The target is a bacterial homing endonuclease LAGLIDADG domain-containing protein, possibly a single domain of it.

Target sequence: MLLRGYKFTVGMCLADSEKIRIVAKLTDDIGDVLPYLNATFRGCVYNHNEQVLTLKKDGRQITFRPKEIAITKLENENKARKILDWLKNLINKTYDNRENIKPKLDSWLILTPLSLSGSLPGEGL

Starting nanobody, numbered sequentially along the chain: EVQLVESGGGLVQAGGSLRLSCAASGFTVSEYHMTWYRQAPGKEREWVAAIPIKIPPIYADSVKGRFTISRDNSKNTVYLQMNSLKPEDTAVYYCNVDILDDDDGGAEYWGQGTQVTVSS

In silico complex, binder last:
């Protein structure tokens, strides 16, 4: 099991006073899993150089960093906890299967524009 | 309201073929990473194959070259074509999906499974 736990803090969403945002500090470094998570979701953008994965869906944004997950536009802390627990399980499943995924993902990353150096499409995401 | 229903299992002799189906409802199969697992009696559940969004299908070493995962979007169904079956492929086969952004924020779904029995 790679990711054992998290502890999050709550903030207000400035654009929507009825919503919260959270920043979860992770007990473990998930940086190596992020490319594999990028293969899991359609709405993902992975910045390889910064190790930042951004998932956007229906106005909500989830940002993954090696030791942090940030989530915007949450209804409440219970929703935050459900999403974070779900993500923890997904991260651990992805880590457990990484040996089967790695050869395909490495080949795919070589072919994508984000594997190139310099200012290319997707840099400003 | 998300459901996964596996079918197509049965009894087959070694060297034979079966095609398993995972019929999905409550979500679109082309939008999610979908996975087949199997569990033999007295063993832990084992990952078999997956059909991701952004990369080609991936397989466990034990089934590479014999099994093919695919999807038919018009039927909202994922398939597992199993060729050159061996007695060690005997298991209950499950399909699995992880869905973000349902009513509870995110969930993992499993079908009830379909039995595959390969006799010598």
């Amino acid at each position: 099991m790679l990711l054992r736990g998290y502890k999050f803090t709550v903030g207000m969403c400035l654009a929507d006073s009825e919503k919260i945002r959270i920043v979860a500090k992770l007990t473990d470094d998930i940086g190596d899993v992020l490319p594999y998570l990028n293969a899991t979701f359609r709405g993902c953008v992975y910045n390889h150089n910064e190790q930042v994965l951004t998932l956007k869906k229906d106005g909500r944004q989830i940002t993954f960093r090696p030791k942090e997950i940030a989530i915007t536009k949450l209804e409440n802390e219970n929703k935050a906890r459900k999403i974070l627990d779900w993500l923890k399980n997904l991260i651990n499943k992805t880590y457990d299967n990484r040996e089967n995924i790695k050869p395909k993902l490495d080949s795919w990353l070589i072919l994508t524009p984000l594997s190139l150096s310099g200012s290319l499409p997707g840099e400003g995401l | 309201e998300v459901q996964l229903v596996e079918s197509g299992g049965g009894l087959v002799q070694a060297g034979g073929s079966l095609r398993l189906s995972c019929a999905a409802s409550g979500f679109t199969v082309s939008e999610y990473h979908m996975t087949w697992y199997r569990q033999a009696p007295g063993k832990e559940r084992e990952w078999v194959a997956a059909i991701p969004i952004k990369i080609p299908p991936i397989y466990a070493d034990s089934v590479k070259g014999r099994f093919t995962i695919s999807r038919d979007n018009s039927k909202n169904t994922v398939y597992l074509q199993m060729n050159s079956l061996k007695p060690e492929d005997t298991a209950v086969y499950y399909c699995n999906v992880d869905i973000l952004d349902d009513d509870d924020g995110g969930a993992e779904y499993w079908g009830q499974g379909t039995q595959v029995t390969v006799s010598s």

All structures and outcomes described here are computed predictions, and none is an experimental measurement.

## Candidate 1: positions 31 and 33

We begin with two substitutions in the binder's CDR1, Glu31 to Trp and His33 to Met. Glu31 only grazes the target's Arg42, while His33 rests on its Thr40.

The predicted interface is plausibly more stable, so this candidate becomes the reference, the best design so far. Trp31 lies against Arg42 and Met33 against Thr40, and each forms a hydrogen bond between its own backbone and its partner's. Nonpolar surface and backbone pairing probably both help, although we cannot divide the credit between the substitutions.

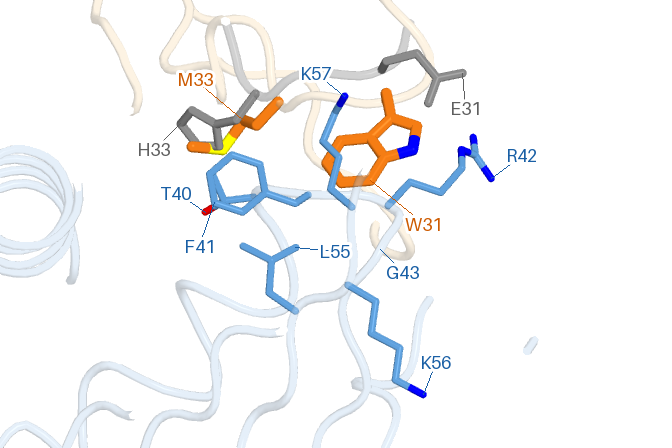
Glu31 to Trp and His33 to Met near the target's Thr40 and Arg42, with old side chains gray, new ones orange and target residues blue. The close-ups each come from a single predicted structure, whose polar contacts are dashed; the discussion ignores those that don't recur across predictions.

## Candidate 2: position 107

In CDR3, we change Ala107 to Gly. The alanine makes only marginal contact with the target's Trp86.

The substitution is predicted to enhance affinity greatly, and it joins the reference. Gly107 is just as marginal a contact, but elsewhere the binder's Ser30, Met33 and Ile53 gain contacts with the target's Arg42, Ile101 and Ala39, respectively. Glycine permits backbone angles that other residues disfavor, so it may let the binder settle differently.

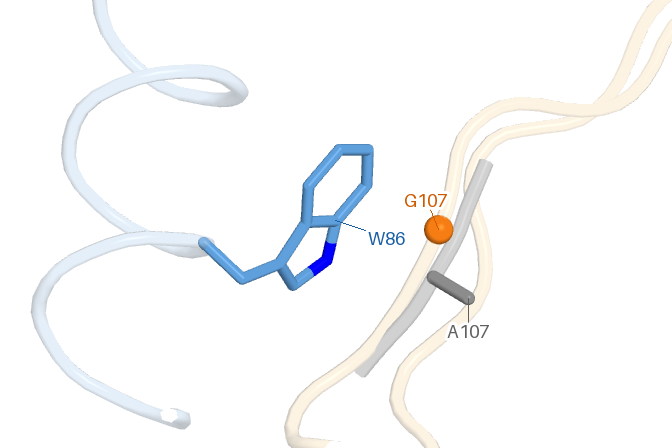
Ala107 to Gly beside the target's Trp86.

## Candidate 3: position 96

Next comes Asn96 to His, at the base of CDR3. The asparagine hydrogen bonds to the target's Lys93.

In simulations, this variant binds about as favorably as the reference, which we keep. His96 scarcely reaches Lys93, suggesting that the hydrogen bond is dispensable. Exposed hydrogen bonds often contribute little because water can replace them.

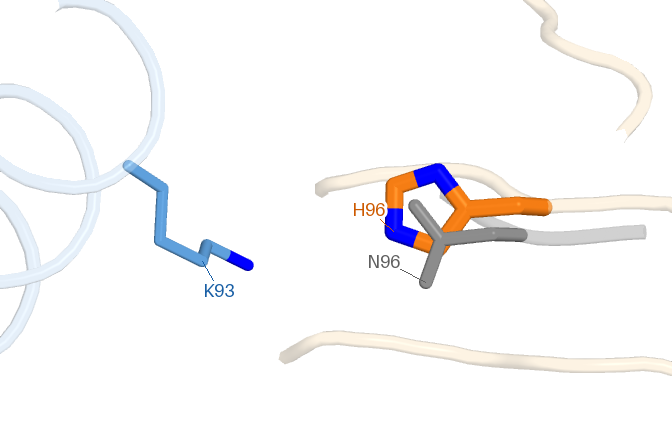
Asn96 to His beside the target's Lys93.

## Candidate 4: position 99

Here we change Ile99 to Asp in CDR3. The isoleucine hydrogen bonds through its backbone to the target's Trp86.

The modelled interface is plausibly far less stable. No reliable pose emerges, so we have no new contacts to inspect. Aspartate has the same backbone groups, but its charge may disturb an already acidic loop.

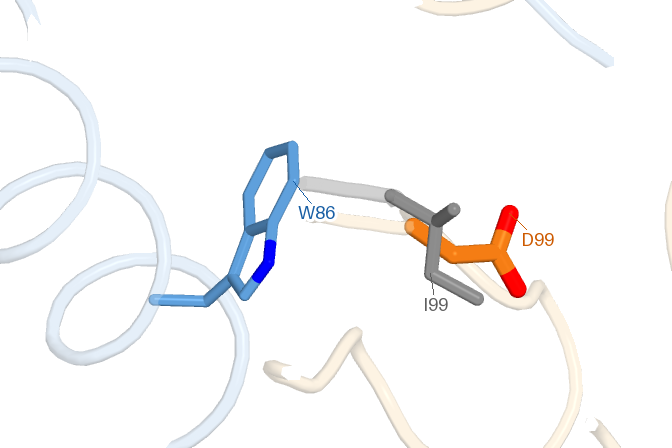
Ile99 to Asp beside the target's Trp86.

## Candidate 5: position 105

This candidate changes Gly105 to Arg in CDR3. The glycine brushes the target helix bearing Lys82, Ile83 and Trp86.

The predicted effect is a large reduction in affinity. Arg105 finds no lasting partner. The binder's Asp104 gains a salt bridge to the target's Lys82, but Trp31 loses contact with the target's Phe41 and Gly43. Perhaps the loop needs glycine's small size or flexibility here.

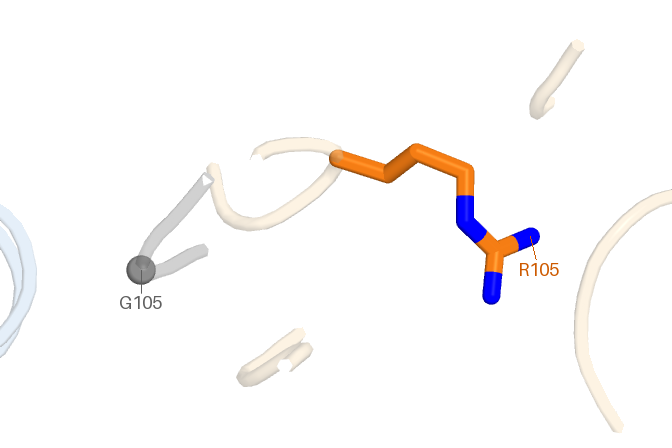
Gly105 to Arg, with the earlier binder superimposed on the new pose.

## Candidate 6: positions 55 and 103

We pair Ile55 to Arg in CDR2 with Asp103 to Asn in CDR3. Ile55 sits against the target's Ala39, Leu105 and Trp108, while Asp103 skims its Lys79 and Lys82.

The variant binds far less favorably than the reference in simulations. Of those three partners, Arg55 retains only Trp108, and the Asn103 backbone hydrogen bonds to Lys79. Putting charge on a nonpolar patch could be costly, as could removing an acid near lysines.

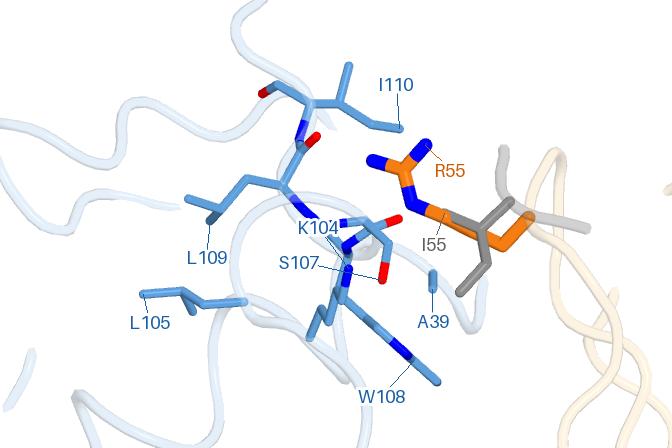
Ile55 to Arg near the target's Ala39, Leu105 and Trp108.

## Candidate 7: position 33

Now we change Met33 to Phe. The methionine pairs its backbone with the target's Thr40 and lies against both Thr40 and Ile101.

The predicted interface is plausibly much less stable, and the binder has no dependable pose. Both residues are hydrophobic, so shape is the likelier issue: a rigid ring may not fit where a flexible chain does.

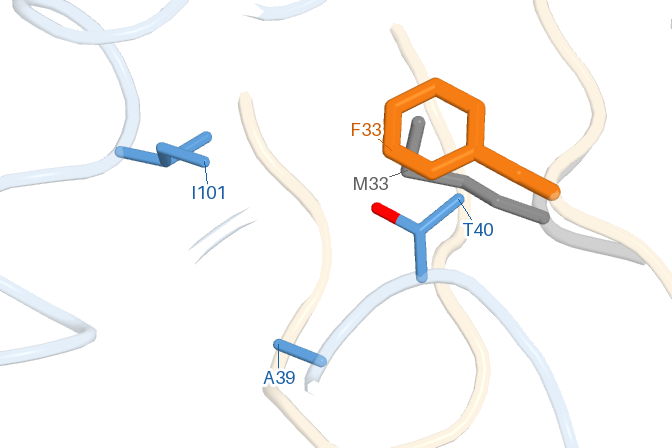
Met33 to Phe near the target's Ala39, Thr40 and Ile101.

## Candidate 8: positions 30 and 105

The substitutions are Ser30 to Ala and Gly105 to Ile. Ser30 hydrogen bonds to the target's Arg42, and Gly105 lightly touches the helix around its Ile83.

Together they are predicted to reduce affinity sharply. Neither new residue holds a consistent contact, and Trp31 loses the target's Phe41, Gly43 and Leu55. This resembles the response to arginine at 105, though losing the serine hydroxyl may also matter.

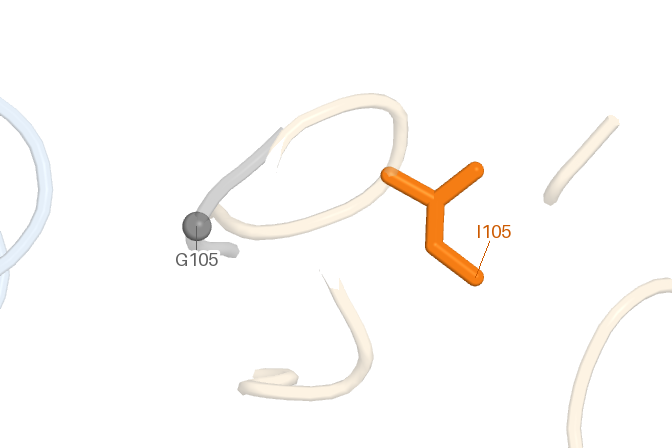
Gly105 to Ile, with the earlier binder overlaid on the new pose.

## Candidate 9: positions 102 and 107

Within CDR3, we combine Asp102 to Gln with Gly107 to Val. The Asp102 backbone hydrogen bonds to the target's Lys79, while Gly107 grazes its Trp86.

Simulated binding is much less favorable than for the reference. Gln102 instead meets the target's Asp58 and Arg60, and Val107 adds no appreciable contact. Since even alanine fares worse than glycine at 107, valine is a reasonable suspect, but it is not tested alone.

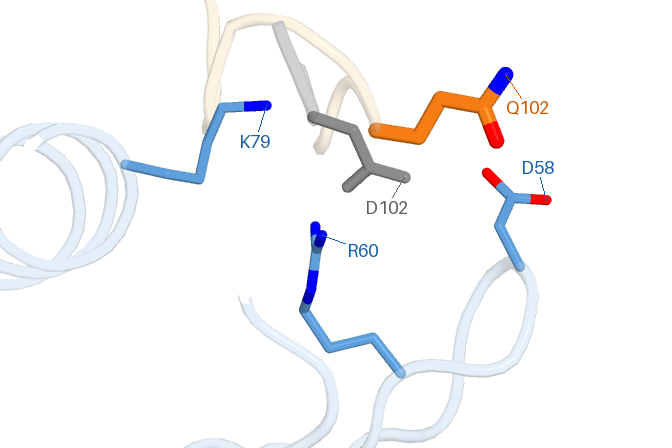
Asp102 to Gln near the target's Asp58, Arg60 and Lys79.

## Candidate 10: positions 31 and 103

Consider Trp31 to Gln together with Asp103 to Tyr. In the reference, Trp31 covers the target's Phe41, Arg42, Gly43, Leu55 and Lys57 and pairs with the Arg42 backbone. Asp103 sits loosely by the target's Lys79 and Lys82.

The computed interface is plausibly far less stable. Gln31 retains only a glancing contact with Arg42, while the Tyr103 backbone hydrogen bonds to Lys79. Glutamine probably cannot replace the broad indole surface, although the tyrosine may share responsibility.

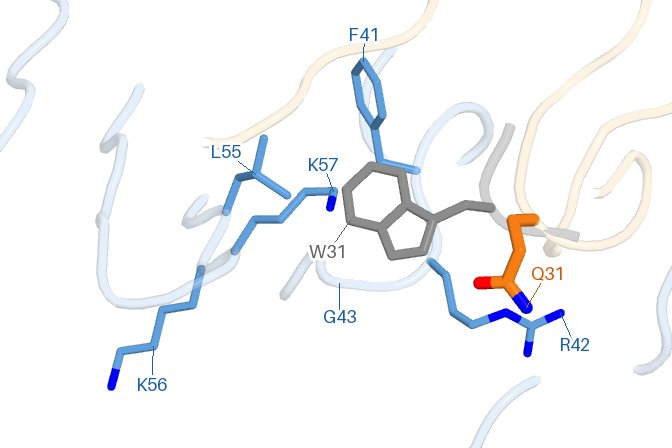
Trp31 to Gln near the target's Phe41, Arg42, Leu55 and Lys57.

## Candidate 11: positions 31 and 33

We now change Trp31 to Glu and Met33 to Glu. The tryptophan spans the patch around the target's Phe41, and the methionine contacts its Thr40 and Ile101.

This pair is predicted to reduce affinity. Glu31 hardly engages Arg42 despite their opposite charges. Glu33 touches and hydrogen bonds to Thr40 but loses Ile101, and both backbone pairings disappear. This surface seems to favor nonpolar packing over added acids.

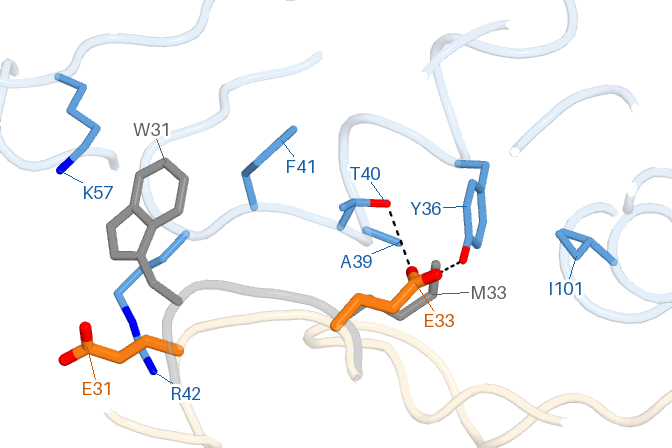
Trp31 to Glu and Met33 to Glu near the target's Thr40, Phe41, Arg42 and Ile101.

## Candidate 12: positions 100 and 108

This candidate carries Leu100 to Phe and Glu108 to Asp, both in CDR3. Leu100 nestles against the target's Phe41 and Leu55. Glu108 touches its Trp86 and forms a salt bridge with its Lys93.

In simulations, the variant binds far less favorably than the reference. Asp108 preserves the salt bridge but loses Trp86. Phe100 shifts to the target's Lys57, Ile62 and Trp86, while Trp31 loses Phe41 and Leu55. The larger ring may disrupt packing that leucine shares with Trp31, though the shorter acid could contribute.

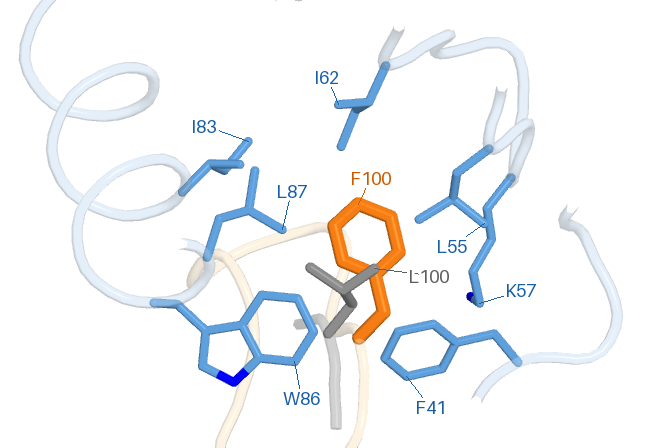
Leu100 to Phe among the target's Phe41, Leu55, Lys57, Ile62 and Trp86.

## Candidate 13: positions 53 and 58

In CDR2, we make Ile53 to Ala and Ile58 to Lys. Ile53 contacts the target's Ala39, Phe41 and Arg42 and pairs with the Ala39 backbone. Ile58 leans on the target's Ile101 and Lys104.

The predicted interface is plausibly more stable, and both substitutions enter the reference. Ala53 pairs with the backbones of both Ala39 and Thr40, and the binder's Lys54 also pairs with Ala39. Lys58 keeps the Ile101 contact and hydrogen bonds to the backbone of the target's Lys102. A smaller residue at 53 may let the backbones approach, while lysine offers both a hydrocarbon stem and a polar tip. Either could account for the gain.

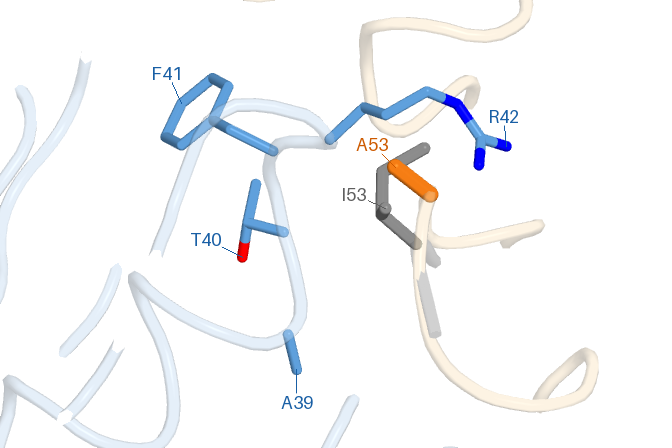
Ile53 to Ala beside the target's Ala39, Thr40, Phe41 and Arg42.

## Candidate 14: position 53

We next change Ala53 to Ser. Besides its backbone pairing, the alanine touches the target's Phe41 and Arg42.

The substitution is predicted to lower affinity greatly. The pose shifts, and Ser53 hydrogen bonds to the backbones of the target's Thr40 and Arg42 in place of the earlier pairing. Isoleucine and alanine both support pairing with Ala39, so the hydroxyl probably competes for backbone partners.

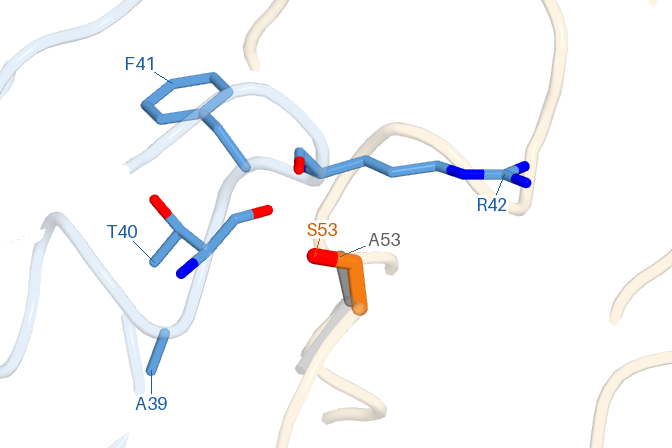
Ala53 to Ser near the target's Ala39 through Arg42, with the earlier binder superimposed on the new pose.

## Candidate 15: position 105

Here the substitution is Gly105 to Asn. The glycine now skims the target's Lys79, Lys82, Ile83 and Trp86.

Simulated binding is far less favorable than for the reference. Asn105 makes no persistent contact, and the binder's Asp101 loses its salt bridge to the target's Arg60. Charged, hydrophobic and polar replacements all accompany large losses, which suggests that the loop depends on glycine itself.

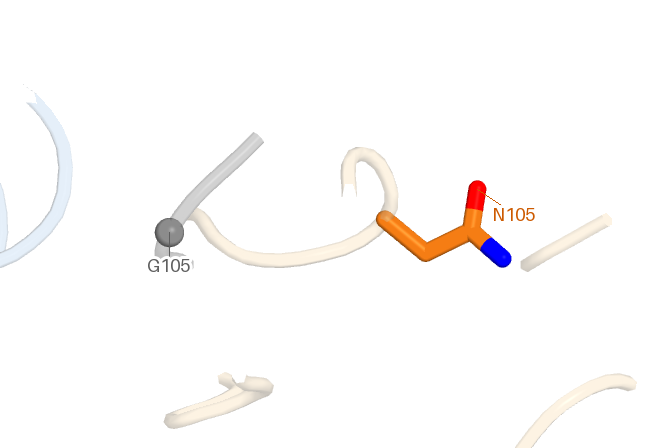
Gly105 to Asn, with the earlier binder overlaid on the new pose.

## Candidate 16: positions 100 and 107

We combine Leu100 to Arg with Gly107 to Pro. Leu100 lies among the target's Phe41, Leu55 and Leu90, and Gly107 remains at the edge of its Trp86.

The modelled interface is plausibly much less stable, with no trustworthy pose. Arginine brings charge to a hydrophobic site and proline restricts the backbone, so either might be enough.

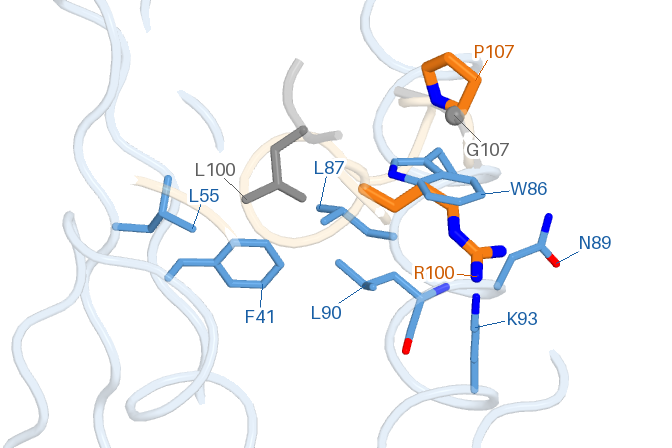
Leu100 to Arg and Gly107 to Pro near the target's Phe41, Leu55, Trp86 and Leu90, with the variant placed on the earlier pose.

## Candidate 17: positions 32 and 100

The substitutions are Tyr32 to Asp and Leu100 to Phe. Both original residues touch the target's Phe41, and the leucine also meets its Leu55 and Leu90.

A large reduction in affinity is predicted. Asp32 still touches Phe41, but Phe100 moves toward the target's Lys57, Ile62 and Trp86, and Trp31 again loses Phe41 and Leu55. Seeing this in both Phe100 candidates implicates the ring, without clearing Asp32.

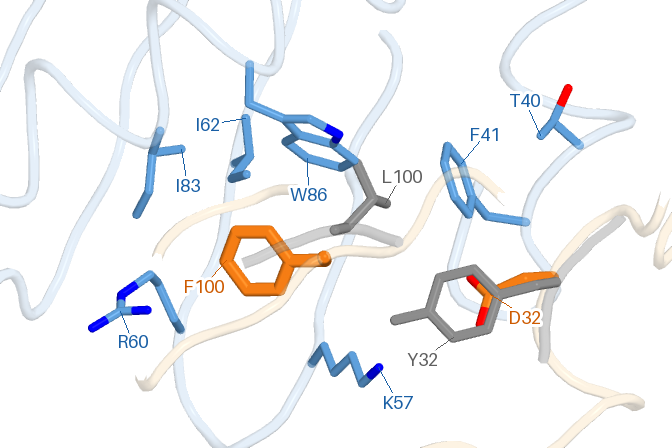
Tyr32 to Asp and Leu100 to Phe near the target's Phe41, Lys57, Ile62 and Trp86.

## Candidate 18: positions 56 and 58

In CDR2, we change Pro56 to Asn and Lys58 to Asp. Pro56 has no regular target partner, while Lys58 contacts the target's Ile101 and the backbone of its Lys102.

In simulations, the variant binds much less favorably than the reference. Asn56 finds no partner either. Asp58 touches Lys102 without the hydrogen bond, and the binder's Lys54 loses its pairing with the target's Ala39. Aspartate cannot donate to a backbone carbonyl as lysine can, and removing proline may loosen the loop.

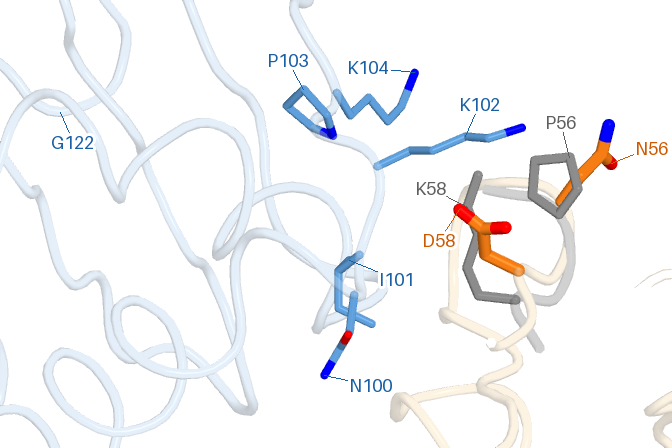
Pro56 to Asn and Lys58 to Asp near the target's Ile101 and Lys102.

## What the predictions favor

The best design overall is candidate 13, which carries Glu31 to Trp, His33 to Met, Ile53 to Ala, Ile58 to Lys and Ala107 to Gly. It has a confidently modelled interface and is predicted to bind far better than the starting nanobody.

Final sequence: EVQLVESGGGLVQAGGSLRLSCAASGFTVSWYMMTWYRQAPGKEREWVAAIPAKIPPKYADSVKGRFTISRDNSKNTVYLQMNSLKPEDTAVYYCNVDILDDDDGGGEYWGQGTQVTVSS

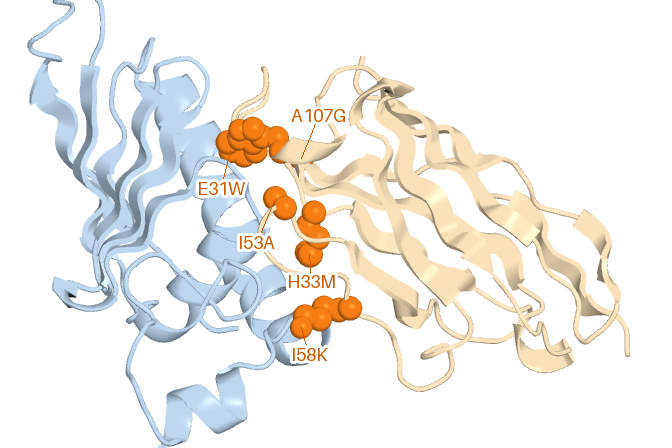
The final complex, with the target pale blue, the binder pale orange and side chains that differ from the start as orange spheres.

The predictions favor a binder that pairs with the target's backbone at Ala39, Thr40 and Arg42, using binder positions 31, 33, 53 and 54. Around these hydrogen bonds, they favor nonpolar side chains of the appropriate shape: broad tryptophan at 31, flexible methionine at 33, small alanine at 53 and leucine at 100. Lysine at 58 reaches the target's Ile101 and Lys102, although its benefit is not separated from that of Ala53.

In CDR3, the favored design keeps Ile99 and has glycines at 105 and 107. Its Asp98 and Glu108 form salt bridges with the target's Lys93, and its Asp101 with the target's Arg60 and Lys79.

The clearest things to avoid are phenylalanine at 33, serine at 53, aspartate at 99 and side chains at 105 or 107. Paired substitutions also argue, less directly, against polar residues at 31, acids at 33 or 58, arginine at 55, and bulk or charge at 100.